A minibinder against a Kutzneria LuxR-family regulator

The surface this binder covers is a stretch of helices and adjoining loops on a LuxR-family transcriptional regulator from Kutzneria. The binder itself has 63 residues, arranged as two helices joined by a loop.

The target sequence: MSTALATVSTIGPRTEQIFPVRLAVDDALTRDAVAQAITGHPRLRLTDAAASGEVLLAITTEVTDELLARITGDTAPPVLLVADRLGGRHLLRSLHAGVVSFLPRRSTDLTTITKALVTTAEGRSVLPPSVARLLVDHLRRIDHVLITTTGYGVAGLDAREVEVLRLVAQGAENADIARELKYSEHTIKRILKDLLSRHNLQNRAHAVAYALRIGAI

The starting binder: MSEEDKLLIFDLNIRIIAEMASQIIELAKGSDLSEEEKKEIINKARKLIRKIRKKLEETLKKQ

The two are predicted to dock like this:
């Protein structure tokens, strides 16, 4: 009876991989605490050098460009970033550096960190809802930036065309638009002709409706 | 800035953004987010990639 139960108990994940962990933790007290937790964990081990299947643990109060440059390297292991603050400006730079898991430092204990290290090393990601909101916000900003700052919007209207169509939507005549934007009336007519042709739009009212539908104006 | 320089900067920016949107999709797929949260992120990123891919194709036709 007890032999069968012991056999069942030992069938669990006894073939699981042990993952090497490198540290990017400047605070010595924090570094010693996580090193002890990693050393005591059955699925993790510390390493000083790049190793196959490794995960990088970065712990900081505030994410800085210096930290991100330091963890960006030739090998690009998956990174678990534990930080008090992650600003939207650093989110994309973190992804480029190989960060795929995020934890808040202030509310996260060592057991949560070691669990997240295993998750991250296995190719999965730990994303708190605040980071998910930052990702959504970045996707929204990218679409806006492409429309307004590159001269070509993702929807196919450049900044000039958007300004012309905004004024058309307000009821401005070509002469008024030319005066407002400091172009010739000929230039306004050409801009409208070109955008109508390029998008297969029949008239200026159709172009305004199109721009409103796609959120350009 | 020259017109050629503006087009090159636009092409580089749009390719970088497409790569980042693809990375965000894979991150969401492998995450512990709820299925509703994953769906929102993935759908928004895929729509953005499709818009970007169409724009790149238009740019390449001019070469």
């Amino acid at each position: 009876m007890s032999t069968a139960l012991a056999t069942v108990s030992t069938i669990g994940p006894r073939t699981e991989q042990i993952f090497p962990v490198r540290l990017a933790v400047d605070d010595a007290l924090t570094r010693d605490a996580v090193a002890q937790a990693i050393t005591g964990h059955p699925r993790l081990r510390l390493t000083d050098a790049a190793a196959s299947g490794e995960v990088l643990l970065a712990i900081t109060t505030e994410v800085t460009d210096e930290l991100l440059a330091r963890i960006t390297g030739d090998t690009a292991p998956p990174v678990l970033l534990v930080a008090d603050r992650l600003g939207g400006r650093h989110l994309l730079r973190s992804l480029h550096a190989g960060v795929v898991s995020f934890l808040p430092r202030r509310s996260t204990d060592l057991t949560t960190i070691t669990k997240a290290l295993v998750t991250t090393a296995e190719g999965r990601s730990v994303l708190p809802p605040s980071v998910a909101r930052l990702l959504v916000d970045h996707l929204r900003r990218i679409d806006h930036v492409l429309i307004t700052t590159t001269g070509y919007g993702v929807a196919g209207l450049d900044a000039r065309e958007v300004e012309v169509l905004r004024l058309v939507a307000q009821g401005a005549e070509n002469a008024d638009i030319a005066r407002e934007l400091k172009y010739s009336e000929h230039t306004i007519k050409r801009i409208l002709k070109d955008l109508l042709s390029r998008h297969n739009l029949q008239n200026r009212a159709h172009a305004v409706a199109y721009a409103l539908r796609i959120g350009a104006i | 800035m020259s017109e050629e320089d503006k087009l090159l900067i636009f092409d580089l920016n749009i390719r970088i953004i497409a790569e980042m949107a693809s990375q965000i999709i894979e991150l969401a797929k492998g995450s512990d987010l709820s299925e509703e949260e994953k769906k929102e992120i993935i759908n928004k990123a895929r729509k953005l990639i499709r818009k970007i891919r169409k724009k790149l194709e238009e740019t390449l036709k001019k070469q």

Every structure and outcome here reflects a computed view of the interface, and none is a laboratory measurement. Each mutant is made from the running best and compared with it. At first that is the starting binder, which cannot be placed on the target with any confidence.

The Phe10→Ile mutant is predicted to associate with the target about as readily as the running best. Neither side chain at this first-helix position gives a reliable binding mode, so there are no contacts to compare, and Phe10 stays.

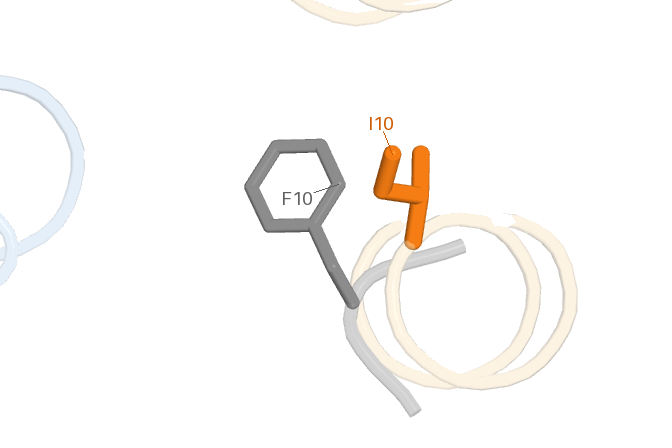
Phe10→Ile, with the old side chain gray and the new one orange; target residues, blue in close-ups, are too distant to be drawn here. Only one of the repeated predictions is pictured each time, with dashes for its possible hydrogen bonds; the description keeps to bonds found in a majority of the models.

With Leu33→Met + Ile41→Val, the running best is expected to be roughly matched. These conservative changes, in the binder's loop and second helix respectively, leave its placement unresolved, and neither is kept.

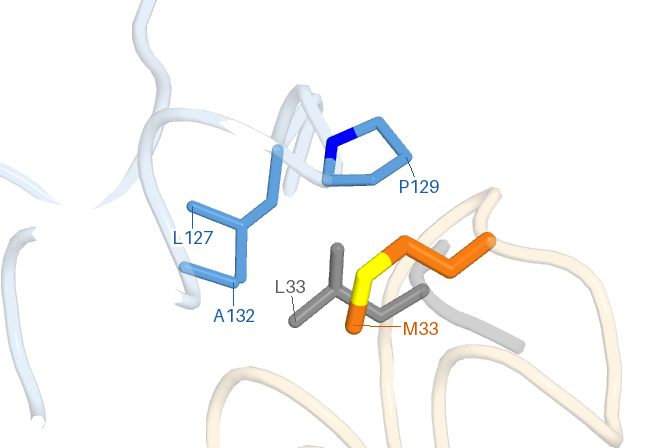
Leu33→Met beside target Leu127, Pro129 and Ala132.

Lys55→His brings a predicted gain in affinity. The binder now takes up a defined position, with His55, late in the second helix, resting on target Thr150. A compact, largely neutral ring may suit that spot better than a long, charged lysine, although this contact alone hardly explains the whole interface settling. The mutant becomes the running best.

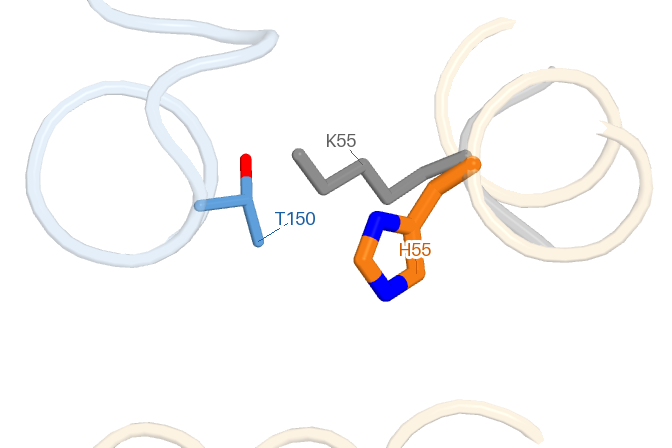
Lys55→His in superposition, with target Thr150.

The Lys51→Arg mutant is modelled as associating more readily than the running best. Lysine at this second-helix position already forms a salt bridge with target Asp143 and lies against Leu146. Arginine does both and also reaches target Ile147, so its broad guanidinium group probably adds packing while preserving the charge pair. Arg51 is carried forward.

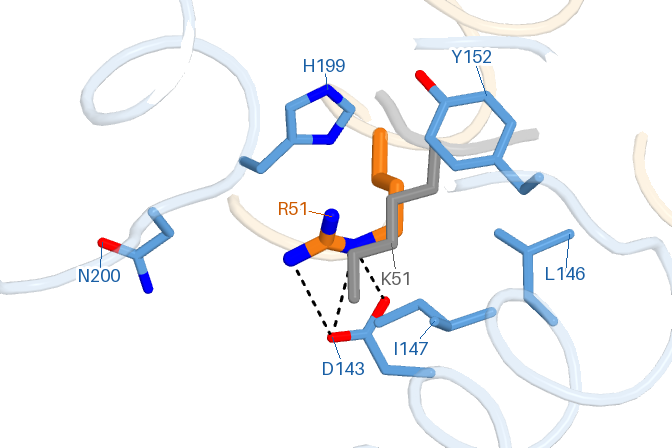
Lys51→Arg among target residues including Asp143, Leu146, Ile147 and Tyr152.

If Ala45→Glu is made, the running best remains by far the better predicted binder. Ala45, in the second helix, sits against target Leu139, and with glutamate the binder no longer docks convincingly. I read this as a larger, charged group forced onto a greasy spot that suits a methyl. Alanine stays.

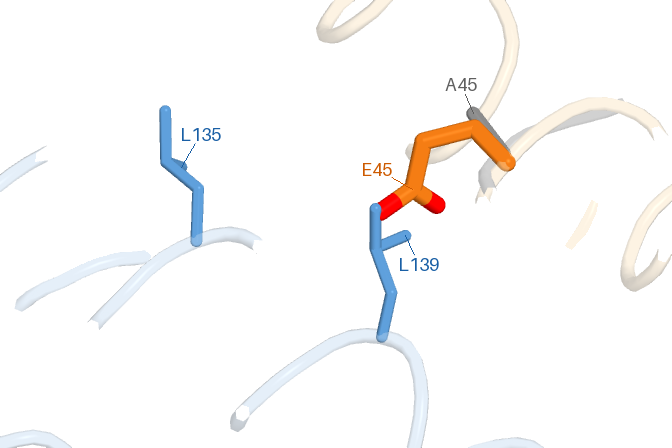
Ala45→Glu in superposition, with target Leu135 and Leu139.

Glu40→Val + Ile41→Ala gives a large loss in computed affinity. Early in the second helix, Glu40 leans on target Val136 and Ile41 on target Ala132, whereas the mutant has no dependable placement. Removing the charge, shrinking the hydrophobic side chain, or both could be responsible, and the pair is dropped.

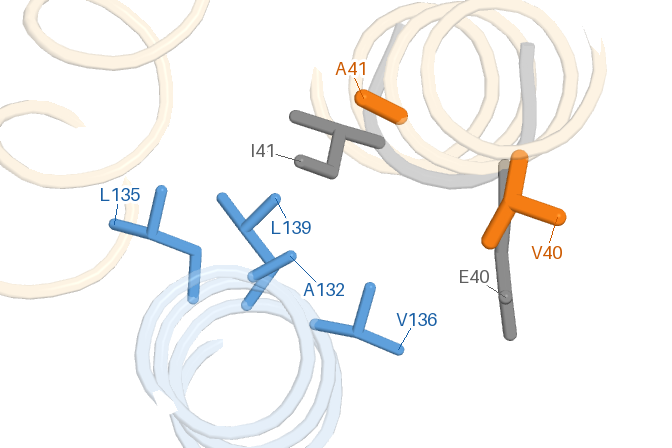
Glu40→Val + Ile41→Ala in superposition, with target Ala132, Leu135, Val136 and Leu139.

The Leu33→Phe + Ala45→Gly mutant is predicted to associate far less readily. Leu33 normally nestles against target Leu127 and Ala132, and Ala45 against target Leu139, but now no clear binding mode emerges. The ring may crowd its site, while glycine removes a contacting methyl and tends to loosen helices. This mutant cannot separate those effects, and neither change is kept.

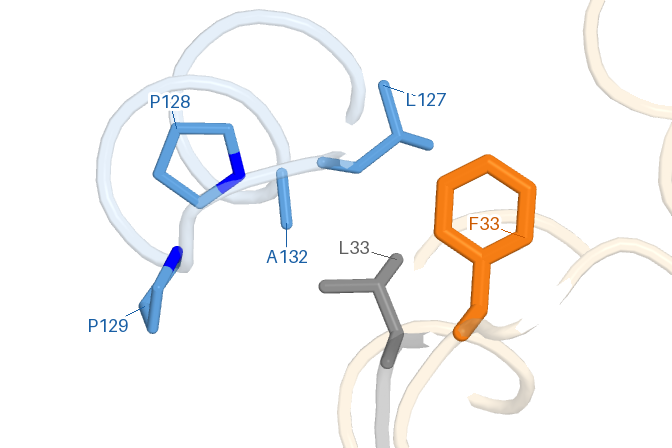
Leu33→Phe in superposition, with target Leu127, Pro128, Pro129 and Ala132.

With Phe10→Gln, the running best is expected to remain the better binder. The phenyl ring covers target Leu146 and Thr150, while glutamine finds no lasting partner. The binder also shifts, and its Arg51 loses touch with target Leu146. A polar amide seems a poor substitute on this mostly nonpolar patch, so Phe10 stays.

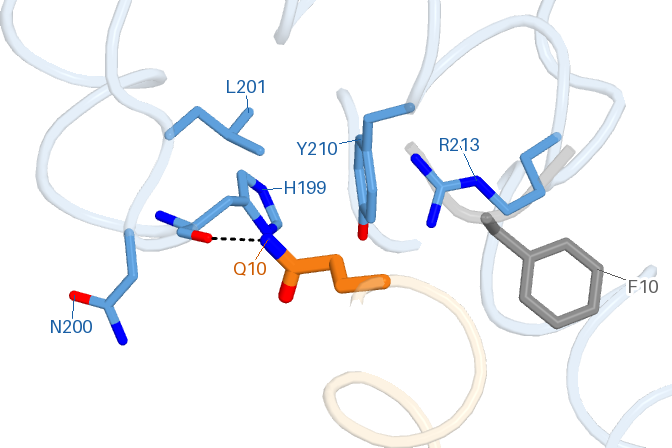
Phe10→Gln in superposition, with target His199, Asn200, Leu201, Tyr210 and Arg213.

Lys44→Gln yields a gain in predicted affinity. In the second helix, lysine touches target Val136 and Leu139, whereas glutamine touches Leu139 and Arg140. Binder Glu40 also gains a salt bridge to Arg140, and binder Ile41 picks up Val136. Removing a positive charge near the target's arginine plausibly helps that pairing form. This is the new running best.

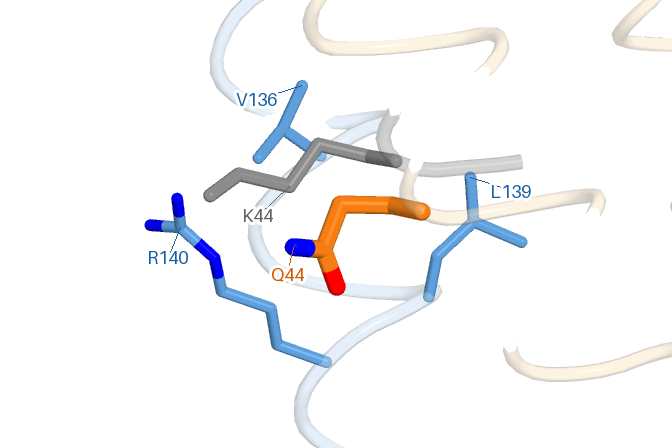
Lys44→Gln beside target Val136, Leu139 and Arg140.

The Gln23→Met mutant is computed to associate less readily than the running best. Gln23, in the first helix, makes no persistent contact, while methionine reaches target Leu95 and His96. The added packing does not explain the loss, and glutamine is retained.

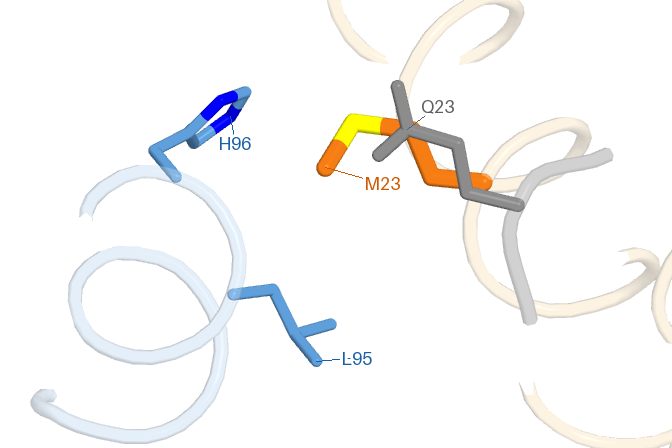
Gln23→Met beside target Leu95 and His96.

If His55→Asp is introduced, the running best is predicted to be much the stronger binder. Aspartate still touches target Thr150, but binder Phe10 comes away from target Leu146 and Thr150, and Arg51 from target Val154. Since histidine outdoes both lysine and aspartate, this site may be uncomfortable with a full charge of either sign, or may simply favor a ring. His55 stays.

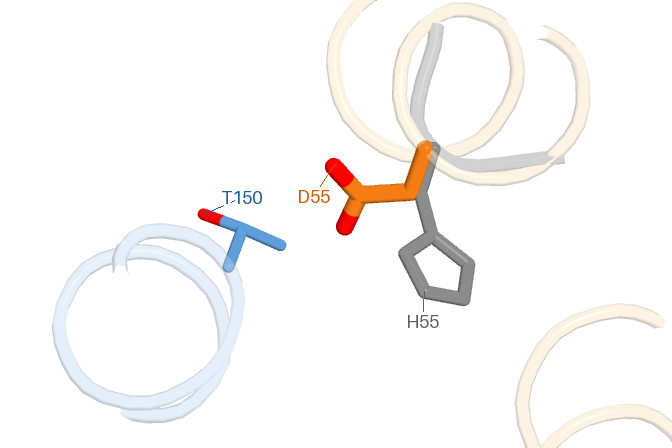
His55→Asp in superposition, with target Thr150.

Asp32→Asn + Ile41→Val leaves modelled affinity about the same. In the binder's loop, either residue at 32 lies against target Val126 and hydrogen-bonds to the backbone of Ser125 and Leu127. Valine at 41 preserves isoleucine's contacts with target Ala132 and Val136. The binder shifts, parting its Phe10, Arg51 and Ile52 from target Thr149, Val154 and Leu146 respectively, at no evident cost. The running best is unchanged.

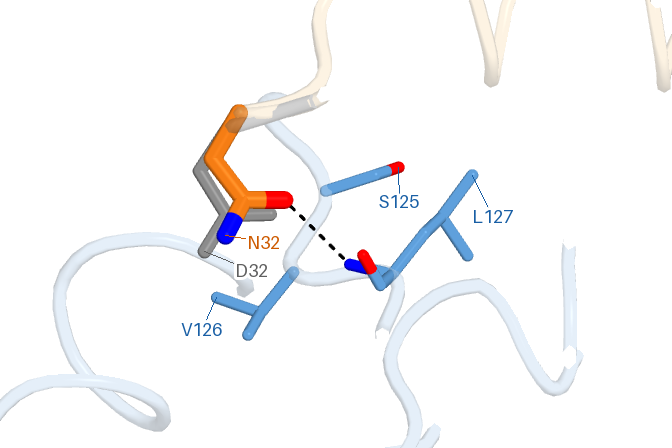
Asp32→Asn beside target Ser125, Val126 and Leu127.

The single mutant Leu33→Phe is expected to associate far less readily. Leucine's fit against target Leu127 and Ala132 gives way to a binder that cannot be reliably positioned. Phenylalanine is therefore damaging even without the glycine at 45, most likely because its rigid ring is too bulky here. Leu33 stays.

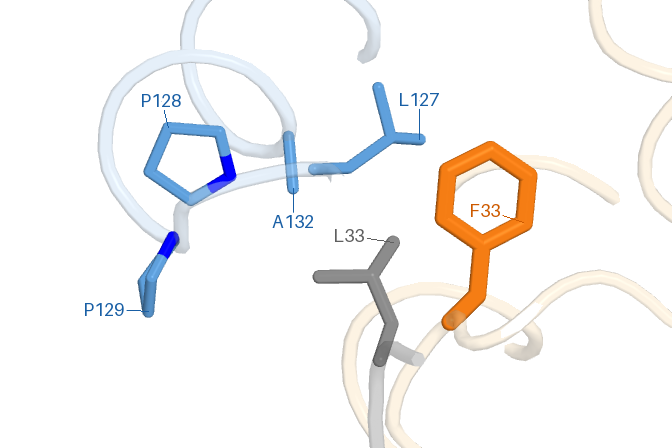
Leu33→Phe in superposition, near target Leu127, Pro128, Pro129 and Ala132.

Against Glu40→Tyr, the running best remains the better predicted binder by a wide margin. Glu40 at this stage forms salt bridges with target Arg133 and Arg140. Tyrosine keeps the contact with target Val136 and hydrogen-bonds to Arg140, but cannot supply the charge, which is probably what matters. Binder Gln44 also loses target Leu139, and Arg51 loses target Val154. The change is discarded.

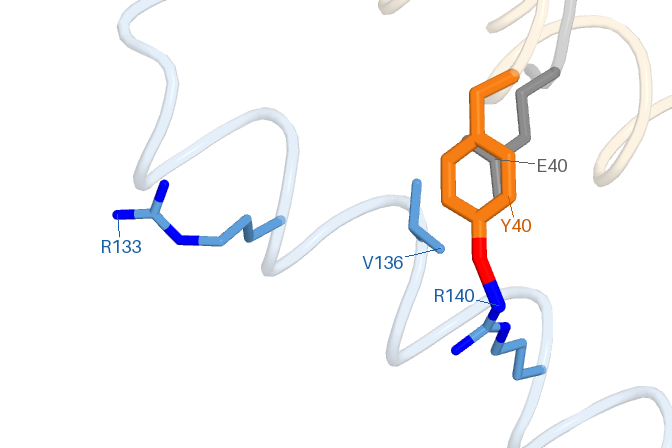
Glu40→Tyr beside target Arg133, Val136 and Arg140.

Ile17→Glu + Glu58→Asp produces a large gain in computed affinity. In the first helix, Glu17 retains isoleucine's contact with target Ile142 and adds a hydrogen bond to His138. Near the end of the second, where Glu58 has no consistent partner, the shorter aspartate rests against target Tyr152 and hydrogen-bonds to it. Binder Met20 also gains target Leu95 and His96, and His55 gains target Leu146, though Arg51 gives up target Val154. The new polar contacts may help seat both helices, but neither change can be credited alone. Both are carried forward.

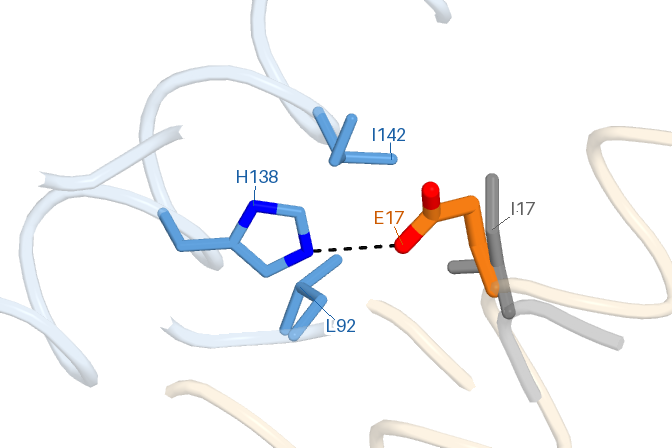
Ile17→Glu beside target Leu92, His138 and Ile142.

The Asp32→Asn mutant is predicted to associate about as readily as this new running best. The hydrogen bonds to target Ser125 and Leu127 and the packing against Val126 all persist, and binder Lys54 now touches target Tyr152. The Ser125 bond joins backbone to backbone, which may partly explain why the charge seems dispensable. Asp32 is retained.

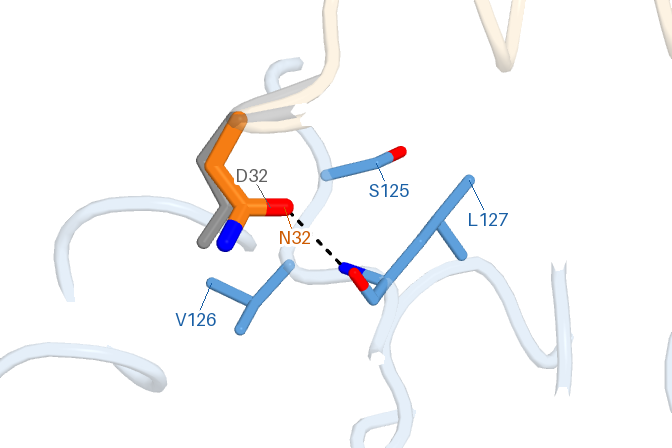
Asp32→Asn alongside target Ser125, Val126 and Leu127.

With Phe10→Ile + Lys47→Phe, the running best is expected to bind far better than the mutant. Phe10 spans target Leu146, Thr149 and Thr150, of which isoleucine keeps only Thr149. In the second helix, position 47 trades its salt bridge with target Asp143 for a contact with target Ile214, and binder Asp58 loses its hydrogen bond to target Tyr152. Either change could be at fault, since the earlier tie for Phe10→Ile came when there was no defined interface to disturb. Neither is kept.

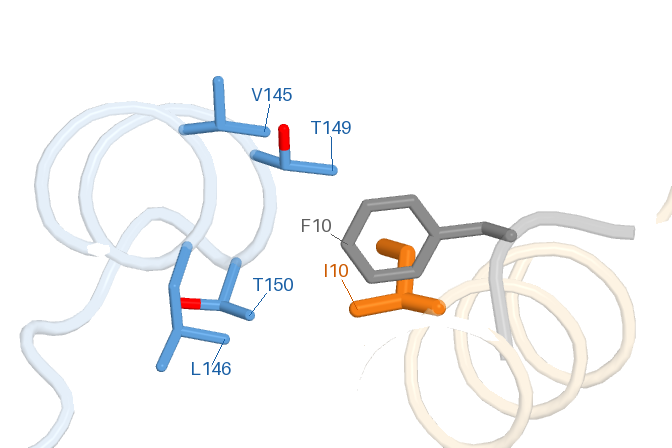
Phe10→Ile beside target Val145, Leu146, Thr149 and Thr150.

The best design overall carries Ile17→Glu + Lys44→Gln + Lys51→Arg + Lys55→His + Glu58→Asp. It has a confidently modelled interface and is predicted to bind far better than the starting binder.

Its sequence: MSEEDKLLIFDLNIRIEAEMASQIIELAKGSDLSEEEKKEIINQARKLIRRIRKHLEDTLKKQ

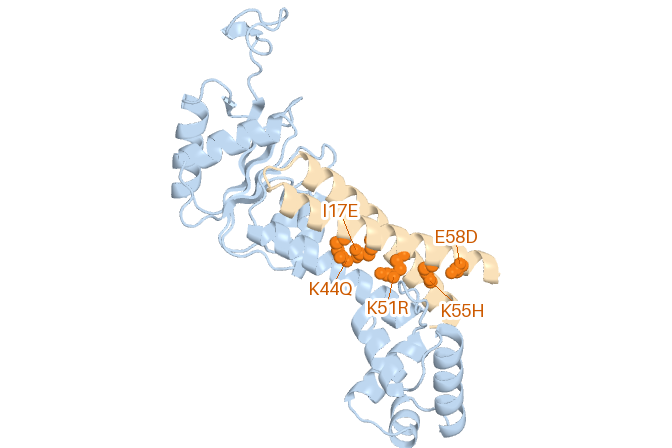
The whole final complex, with the target pale blue, the binder pale orange and the side chains that differ from the start as orange spheres.

For this target, the predictions favor closely fitted nonpolar contacts. Binder Leu33 lies on target Leu127 and Ala132, a small Ala45 on Leu139, and an aromatic Phe10 on the patch around Leu146. Binder Ile24, Leu27 and Leu48 add to this packing but were never varied. There appears to be some latitude for isoleucine or valine at 41, and for aspartate or asparagine at 32, where the binder's loop pairs with the target's backbone.

Around that packing they favor matched polar groups: Glu40 facing target Arg140 with a neutral Gln44 nearby, Lys47 and Arg51 facing target Asp143, and His55 on target Thr150. Glu17 and Asp58, tested only together, supply hydrogen bonds to target His138 and Tyr152. In the binder, the predictions argue against an acid at 45 or 55, phenylalanine at 33, tyrosine in place of the charge at 40, glutamine at 10 and methionine at 23.